# Side-chain changes in an antibody Fv against a polyhydroxyalkanoic acid system protein

Target, a polyhydroxyalkanoic acid system protein from Gammaproteobacteria: MSQISVERSHSLGLETARAKVGALAEKLTRDYGVECRWEGDTLQFSRTGVDGRIEVGEDKVRVDATLGFFFSALSSQIEHEIEKKLDKALQA

Starting Fv, numbered sequentially along each chain: VH: EVQLQESGPSLVKPSQTLSLTCSVTGVSITRNWWNWIRKFPGNKFEYMGYISRIGSTYYNPSLKSRISFTRDTSKNQFYLKLNSVTTEDTATYYCAIIEEGIWGAGTTVTVSS VL: DVVMTQSPVSLPVSLGDQASISCRSSQSLVFFNGMILLHWFLQKPGQSPKLLIYKASNRFSGVPDRFSGSGSGTDFTFKISRVEAEDLGVYFCFQDKKNPYTFGGGTKLEIK

The two are predicted to dock like this:
């Protein structure tokens, strides 16, 4: 079992950042079949072998994910993809 | 060493509710994805669904209105409830961590009058 | 649902023979970053299923190297280079790319 933690700063403010993360969640659902659910300003996501959260703040976004056995060998590739998608989503 | 053991009735009457327990040792149920799978007579498997390490559930649409999963983290057990059973629910029921290749021994349930 | 079709249904062999089992899926099992969510299990008589091959071609821990898997997309093959008596039982392919996850119908490996 592997853990991923990624944090990014942004200057969008909470409402805009939350909207950008929501759009990312819709893409994750469409492309990877991940179930997404907001709990306050934290987006929960899950499928078998992968779950985690995206915490949205005024000037930071943090992604924490846990990977089961089938996905653990790709931890670096998944982390890199999360970083890319988050960087793109948080562009002003 | 992680071990899973199914338990419950071996015989259930049609229209009743089947209730099964999976008892887990060697790891907390908050740390994996827990699956229910059944094998019908004739070597046909059906995936029934999972309860995730955070308690989220998925149910096979073929069973959805009839099936529910719950858990008790203090007892380190998770549960299957299947309502309104028919003879077509006769099967061996397994709990499993598919990704780690760990299955319980299975429990055979017969639905008969 | 993703339909998983195995062939043959029964595979009689002599000990020491090579065995080959086919699994075909109704949809591609390729997932994130080229990962293939197709796995092979063996159920020996009176036992729980055992994971042999995961993600199409990776041997699970403790599985002898006479077992191998290959394929991508929708066509997959499982092979035993030299069948031993302990290999007898029913082999299943299984996909966990798309819910509901589905199993093949099984291939019974048995002595001629």
């Amino acid at each position: 079992m592997s853990q991923i933690s990624v944090e990014r700063s942004h200057s969008l403010g909470l409402e805009t950042a939350r909207a950008k993360v929501g759009a990312l969640a819709e893409k994750l659902t469409r492309d990877y079949g991940v179930e997404c659910r907001w709990e306050g300003d934290t987006l929960q996501f899950s499928r078998t072998g992968v779950d985690g959260r995206i915490e949205v703040g005024e000037d930071k976004v943090r992604v924490d994910a846990t990977l089961g056995f089938f996905f653990s060998a790709l931890s670096s590739q998944i982390e890199h993809e999360i970083e890319k998608k988050l960087d793109k989503a948080l562009q002003a | 060493e992680v071990q899973l053991q199914e338990s419950g009735p071996s015989l259930v009457k049609p229209s009743q509710t089947l209730s099964l327990t999976c008892s887990v040792t060697g790891v907390s149920i908050t740390r994996n994805w827990w699956n229910w799978i059944r094998k019908f007579p004739g070597n046909k498997f059906e995936y029934m669904g999972y309860i995730s390490r955070i308690g989220s559930t998925y149910y096979n649409p073929s069973l959805k209105s009839r099936i529910s999963f719950t858990r008790d983290t203090s007892k380190n057990q998770f549960y299957l409830k299947l309502n309104s059973v028919t003879t077509e629910d006769t099967a061996t029921y397994y709990c499993a961590i598919i990704e780690e290749g760990i299955w319980g021994a299975g429990t055979t349930v017969t639905v008969s009058s | 649902d993703v339909v998983m079709t195995q062939s043959p249904v029964s595979l009689p062999v002599s000990l020491g023979d090579q065995a080959s089992i086919s699994c075909r899926s109704s949809q591609s099992l390729v997932f994130f970053n080229g990962m293939i969510l197709l796995h092979w299990f063996l159920q020996k008589p009176g036992q729980s299923p055992k994971l042999l091959i995961y993600k199409a071609s990776n041997r699970f821990s403790g599985v002898p190297d006479r077992f191998s898997g290959s394929g991508s997309g929708t066509d997959f093959t499982f092979k035993i280079s030299r069948v031993e008596a302990e290999d007898l039982g029913v082999y299943f392919c299984f996909q966990d790319k798309k819910n509901p996850y589905t199993f093949g119908g099984g291939t019974k490996l048995e002595i001629k």

All structures and binding outcomes are computed, and none is measured.

Mutant 1. Carrying heavy-chain Y50V + light-chain F32M + L37F, the binder is predicted to match the starting design, which remains the current lead. Heavy-chain V50 still meets target T48, and light-chain F37 still meets target F71. Light-chain M32 keeps target Y32 and E81 but releases Q77 and I78. New heavy-chain contacts with target D51 and G33 may offset the losses.

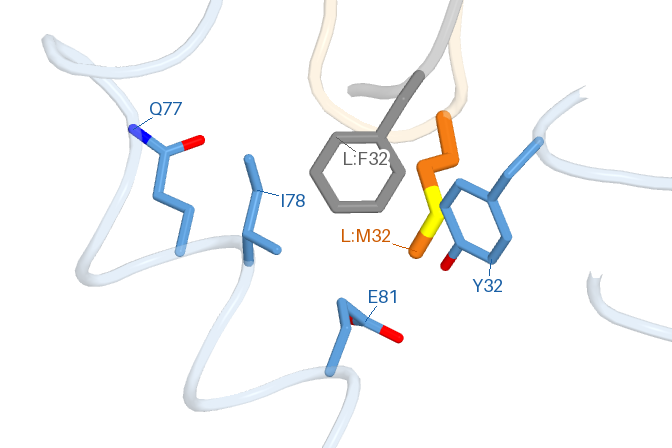
Light-chain F32M near target Y32, Q77, I78 and E81, with the old side chain gray, the new one orange and target residues blue. The close-ups each come from a single predicted structure, whose polar contacts are dashed; the text follows the consensus of the predictions, so the two can differ.

Mutant 2. Light-chain F31V + M35W + F60W: predicted binding deteriorates versus the current lead. In CDR-L1, the smaller V31 keeps target Y32 but loses R47 and F71, while W35 adds target I78. Light-chain W60 meets target F69 as before. Lost packing or tryptophan bulk could be responsible.

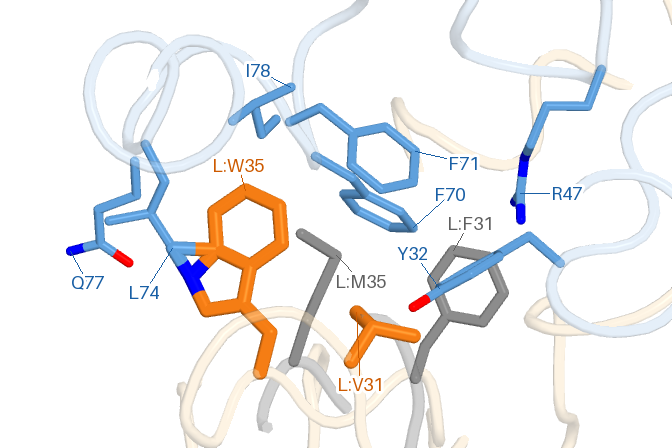
Light-chain M35W + F31V near target Y32, R47, F71, L74 and I78.

Mutant 3. The binder bearing light-chain F32P is predicted to bind better and becomes the current lead. The phenylalanine lay against target Y32, Q77, I78 and E81, whereas the proline rests on D31. Lost packing cannot explain a gain, but proline restricts the backbone and may favor a suitable CDR-L1 shape.

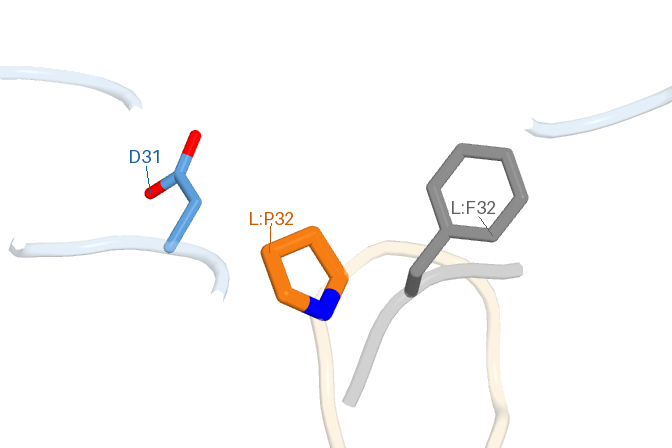
Light-chain F32P near target D31, with the old binder overlaid on the new pose.

Mutant 4. Should light-chain N33L be adopted, the target is expected to be held about equally tightly, so the current lead stays. A hydrogen bond from the loop backbone to target Q77 gives way to leucine packing against helical Q77, I78 and E81, apparently an even trade.

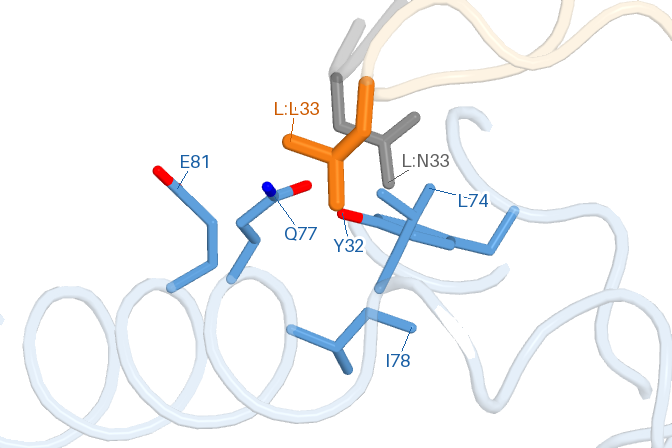
Light-chain N33L near target Q77, I78 and E81.

Mutant 5. In silico, heavy-chain W33K + light-chain F31Y + H39I should lower affinity sharply. No reliable complex emerges, so the new contacts are unknown. In the current lead, heavy-chain W33 covers target M1, T48 through D51, T66 and G68, and hydrogen-bonds to D51 and the R47 backbone. Losing this broad ring is the likeliest cause, although light-chain F31 and H39, which meet the target's aromatic residues, also change.

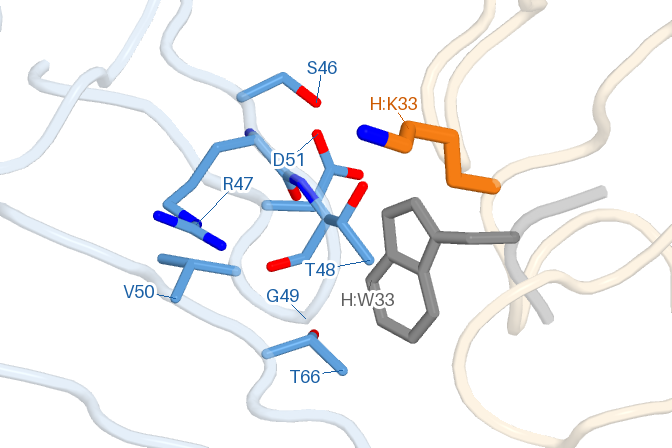
Heavy-chain W33K near target R47 through D51 and T66.

Mutant 6. Carrying heavy-chain S56K + light-chain F31V + Y54H, the binder is predicted to roughly equal the current lead, which is kept. Heavy-chain K56 forms a salt bridge with target E39 but approaches the like-charged R37. Light-chain H54 preserves packing on target F69 and F70. Light-chain V31 again loses target F71, so that loss is tolerable in some combinations.

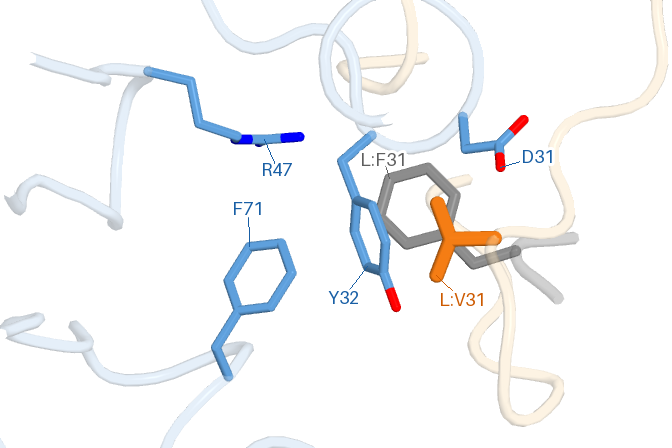
Light-chain F31V near target Y32 and F71.

Mutant 7. Light-chain F60W + D96L + Y101R: modelled binding falls far below that of the current lead. In CDR-L3, L96 gives up the salt bridge to target R47, and R101 loses the tyrosine's packing and hydrogen bond with target T48. Removing a negative charge while adding a positive one beside R47 probably outweighs the closer contact of light-chain W60 with target F69.

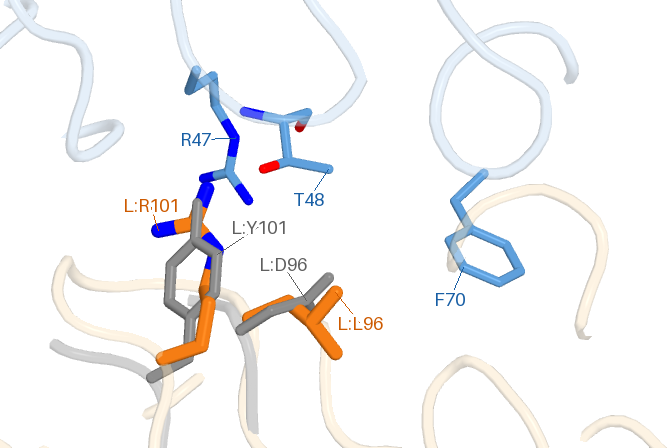
Light-chain Y101R + D96L near target R47, T48 and F70.

Mutant 8. The binder bearing heavy-chain Y58H + E99V + light-chain Y101D is predicted to bind worse than the current lead. Heavy-chain H58 gains a hydrogen bond to target E35. In CDR-H3, however, V99 cannot accept the hydrogen bonds that glutamate takes from the target F69 and F70 backbone. Light-chain D101 also leaves target T48, and either loss could account for the decline.

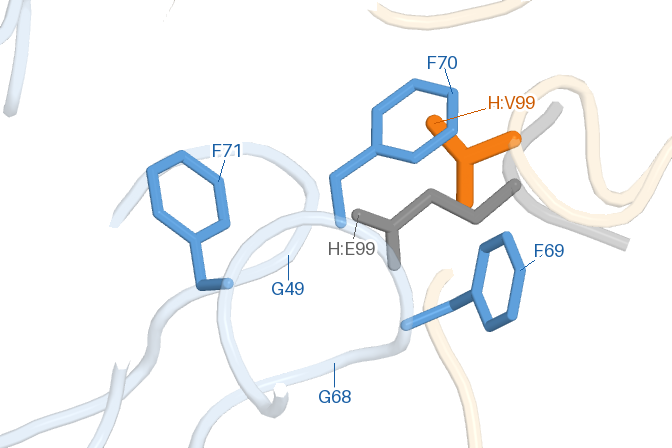
Heavy-chain E99V near target G68, F69 and F70.

Mutant 9. Should heavy-chain S52T + I54R + light-chain K97Y be adopted, the target is expected to be held more tightly, and this mutant becomes the current lead. In CDR-H2, T52 packs against target D51, which serine only grazed, and R54 hydrogen-bonds to target Q44 despite nearing the positive target R53. Light-chain Y97 makes only light contact but removes a positive charge near target R47. Heavy-chain R53 loses its salt bridge to target D51, and no single change can be credited.

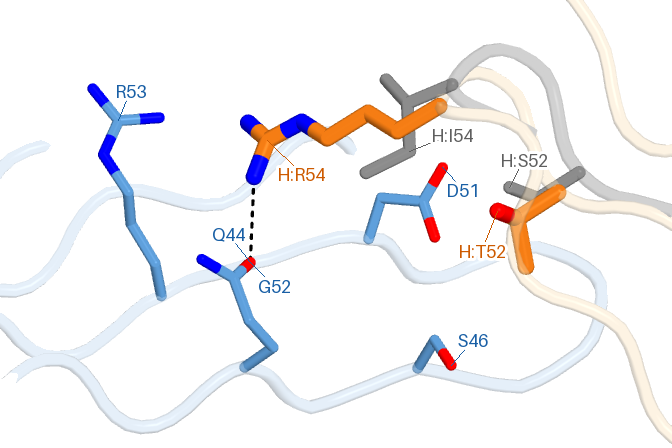
Heavy-chain I54R + S52T near target Q44, D51 and R53.

Mutant 10. In silico, heavy-chain W33L + Y58R + light-chain D96Y should lower affinity greatly relative to the current lead. Heavy-chain L33 retains only target T48 from the tryptophan's wide footprint. Heavy-chain R58 pairs with target E35 but sits near R37, and light-chain Y96 trades the target R47 salt bridge for contacts with T48 and F70. As in mutant 5, suspicion falls mainly on losing heavy-chain W33.

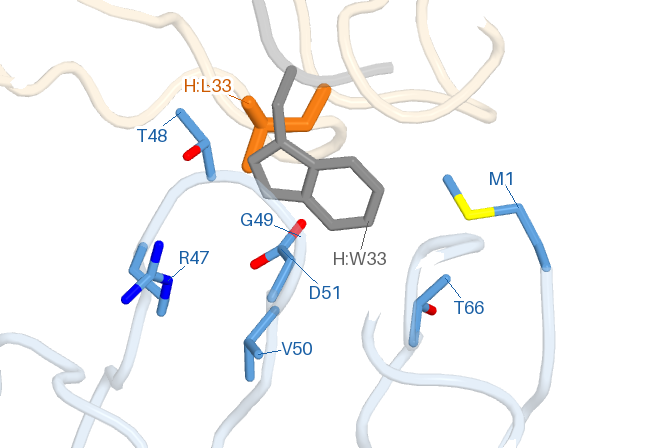
Heavy-chain W33L near target M1, R47 through D51 and T66.

Mutant 11. Carrying light-chain D96W alone, the binder forms a predicted interaction weaker than that of the current lead. The ring gains target T48, F70 and F71, and the backbone still hydrogen-bonds to R47. The salt bridge to R47 disappears, as does the bond from light-chain Y101 to target T48. In this background, the packing apparently does not repay those losses.

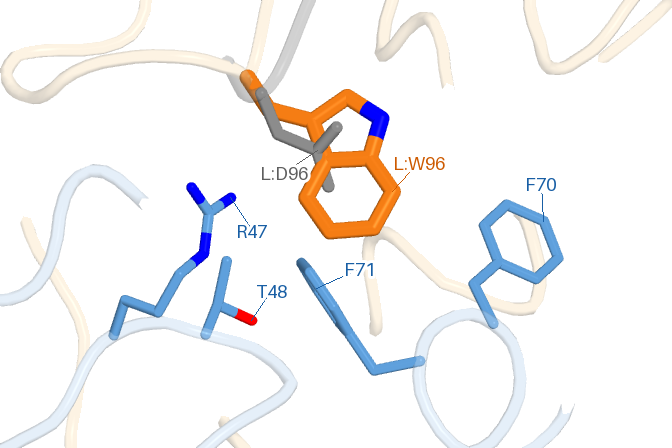
Light-chain D96W near target R47, T48, F70 and F71.

Mutant 12. Heavy-chain Y50V + R54G + Y58W: predicted binding holds about steady, and the current lead is retained. V50 keeps target T48 but loses R47, and G54 replaces the bond to target Q44 with one from its backbone to D51. W58 spreads from target E35 to C36, R37 and S46, possibly compensating for the smaller side chains.

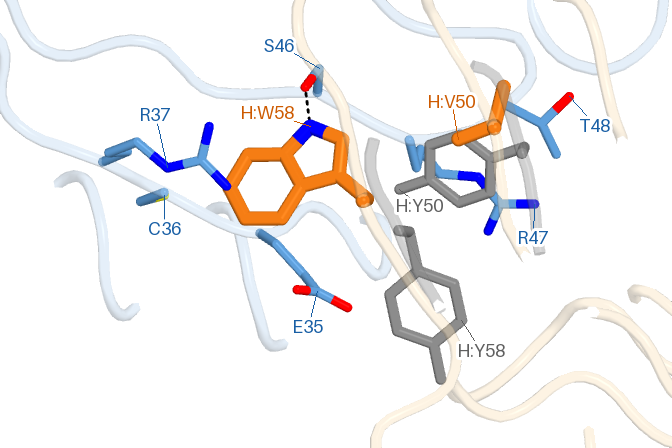
Heavy-chain Y58W + Y50V near target E35, C36, R37 and S46 through T48.

Mutant 13. The binder bearing light-chain Y54W is predicted to bind worse than the current lead. Both rings at this framework position meet target F69 and F70, so the contacts do not explain the decline. The larger ring may simply fit less well.

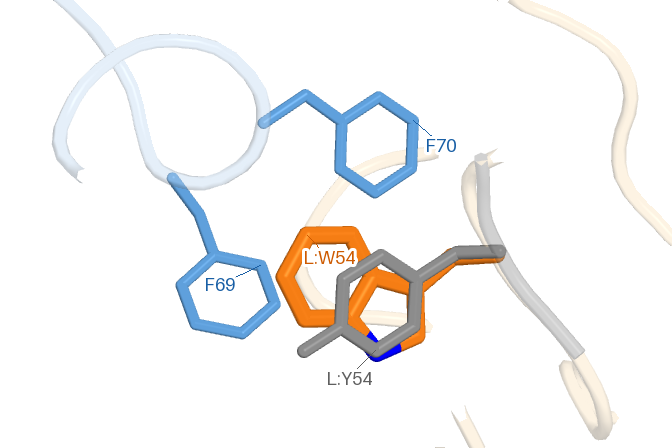
Light-chain Y54W near target F69 and F70.

Mutant 14. Should light-chain N33F + D96W + K98Q be adopted, the target is expected to be held more tightly, making this the current lead. F33 lies against target L74, Q77, I78 and E81, which asparagine only brushed. W96 again exchanges the target R47 salt bridge for T48, F70 and F71, and Q98 hydrogen-bonds to the target R30 backbone, where lysine had no stable contact. Heavy-chain R53 regains its salt bridge to target D51. Since D96W alone is unfavorable, the gain probably depends on one or both accompanying changes.

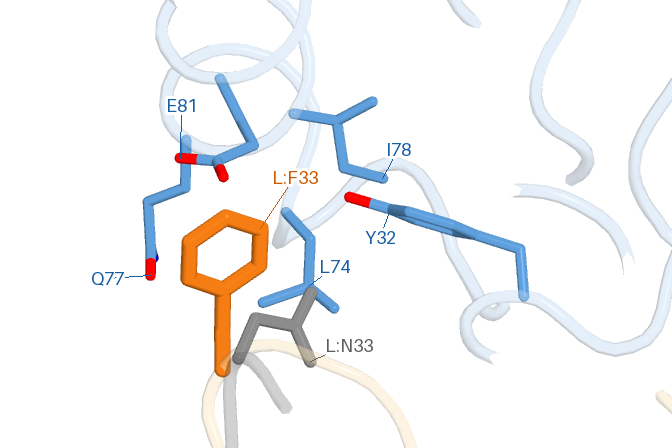
Light-chain N33F near target L74, Q77, I78 and E81.

Mutant 15. In silico, heavy-chain R54L + light-chain F31Y + Y54V should lower affinity relative to the current lead. Heavy-chain L54 escapes the like-charged target R53 but finds no lasting partner. Light-chain Y31 gains a hydrogen bond to the target Y32 backbone and loses L74. Light-chain V54 keeps target F70, but neighboring K55 loses it. Thinner hydrophobic packing is a plausible cause.

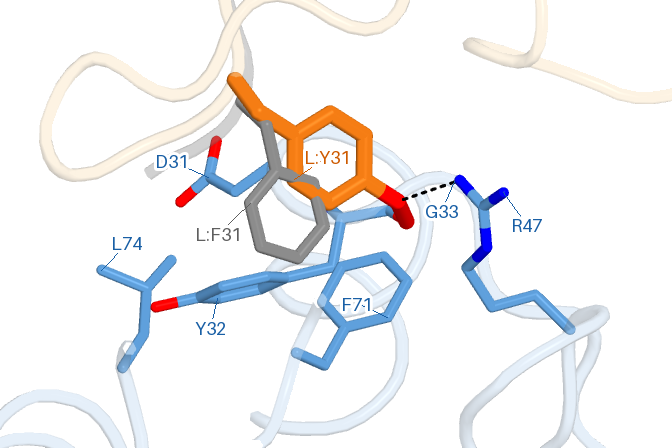
Light-chain F31Y near target Y32, F71 and L74.

Mutant 16. Carrying heavy-chain E100Q + light-chain F31E + F33G, the binder is predicted to bind more weakly than the current lead. Heavy-chain position 100 has no stable target contact in either form. Light-chain E31 keeps target Y32 but loses F71 and L74, and G33 abandons L74, Q77, I78 and E81. Stripping both rings from this largely hydrophobic patch probably explains the decline.

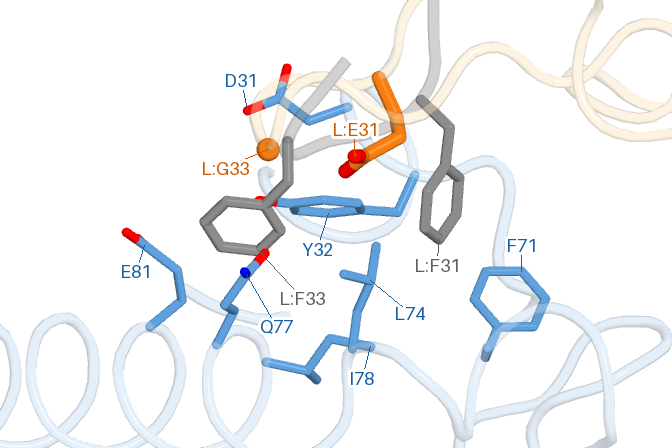
Light-chain F31E + F33G near target Y32, F71, L74 and I78.

The best design is mutant 14, which has a confidently modelled interface and is predicted to bind far better than the starting Fv. It carries heavy-chain S52T + I54R and light-chain F32P + N33F + D96W + K97Y + K98Q.

Final sequence: VH: EVQLQESGPSLVKPSQTLSLTCSVTGVSITRNWWNWIRKFPGNKFEYMGYITRRGSTYYNPSLKSRISFTRDTSKNQFYLKLNSVTTEDTATYYCAIIEEGIWGAGTTVTVSS VL: DVVMTQSPVSLPVSLGDQASISCRSSQSLVFPFGMILLHWFLQKPGQSPKLLIYKASNRFSGVPDRFSGSGSGTDFTFKISRVEAEDLGVYFCFQWYQNPYTFGGGTKLEIK

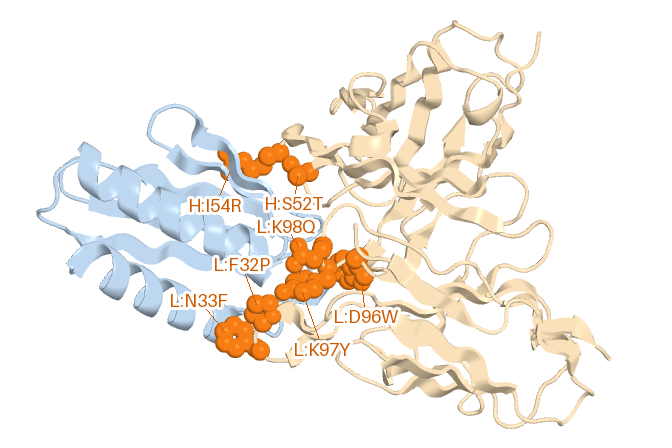
The final complex, with the target pale blue, the binder pale orange and side chains that differ from the start as orange spheres.

The predictions favor a broad aromatic side chain, heavy-chain W33, over target T48 through D51. Around it, heavy-chain R53 pairs with target D51, heavy-chain Y50 and light-chain Y101 cover target T48, and heavy-chain E99 accepts hydrogen bonds from the target F69 and F70 backbone. Target F70, F71, L74 and I78 suit hydrophobic partners, supplied by light-chain F31, F33, M35, L37 and Y54. Proline at light-chain 32 is the only change that improves predicted binding alone. Light-chain 96 favors aspartate opposite target R47, with tryptophan coming out ahead only alongside N33F + K98Q.

The predictions disfavor tryptophan at light-chain 54. On the evidence of combined changes, they also argue against replacing heavy-chain W33 or E99, putting a charge at light-chain 101, and removing both light-chain F31 and F33.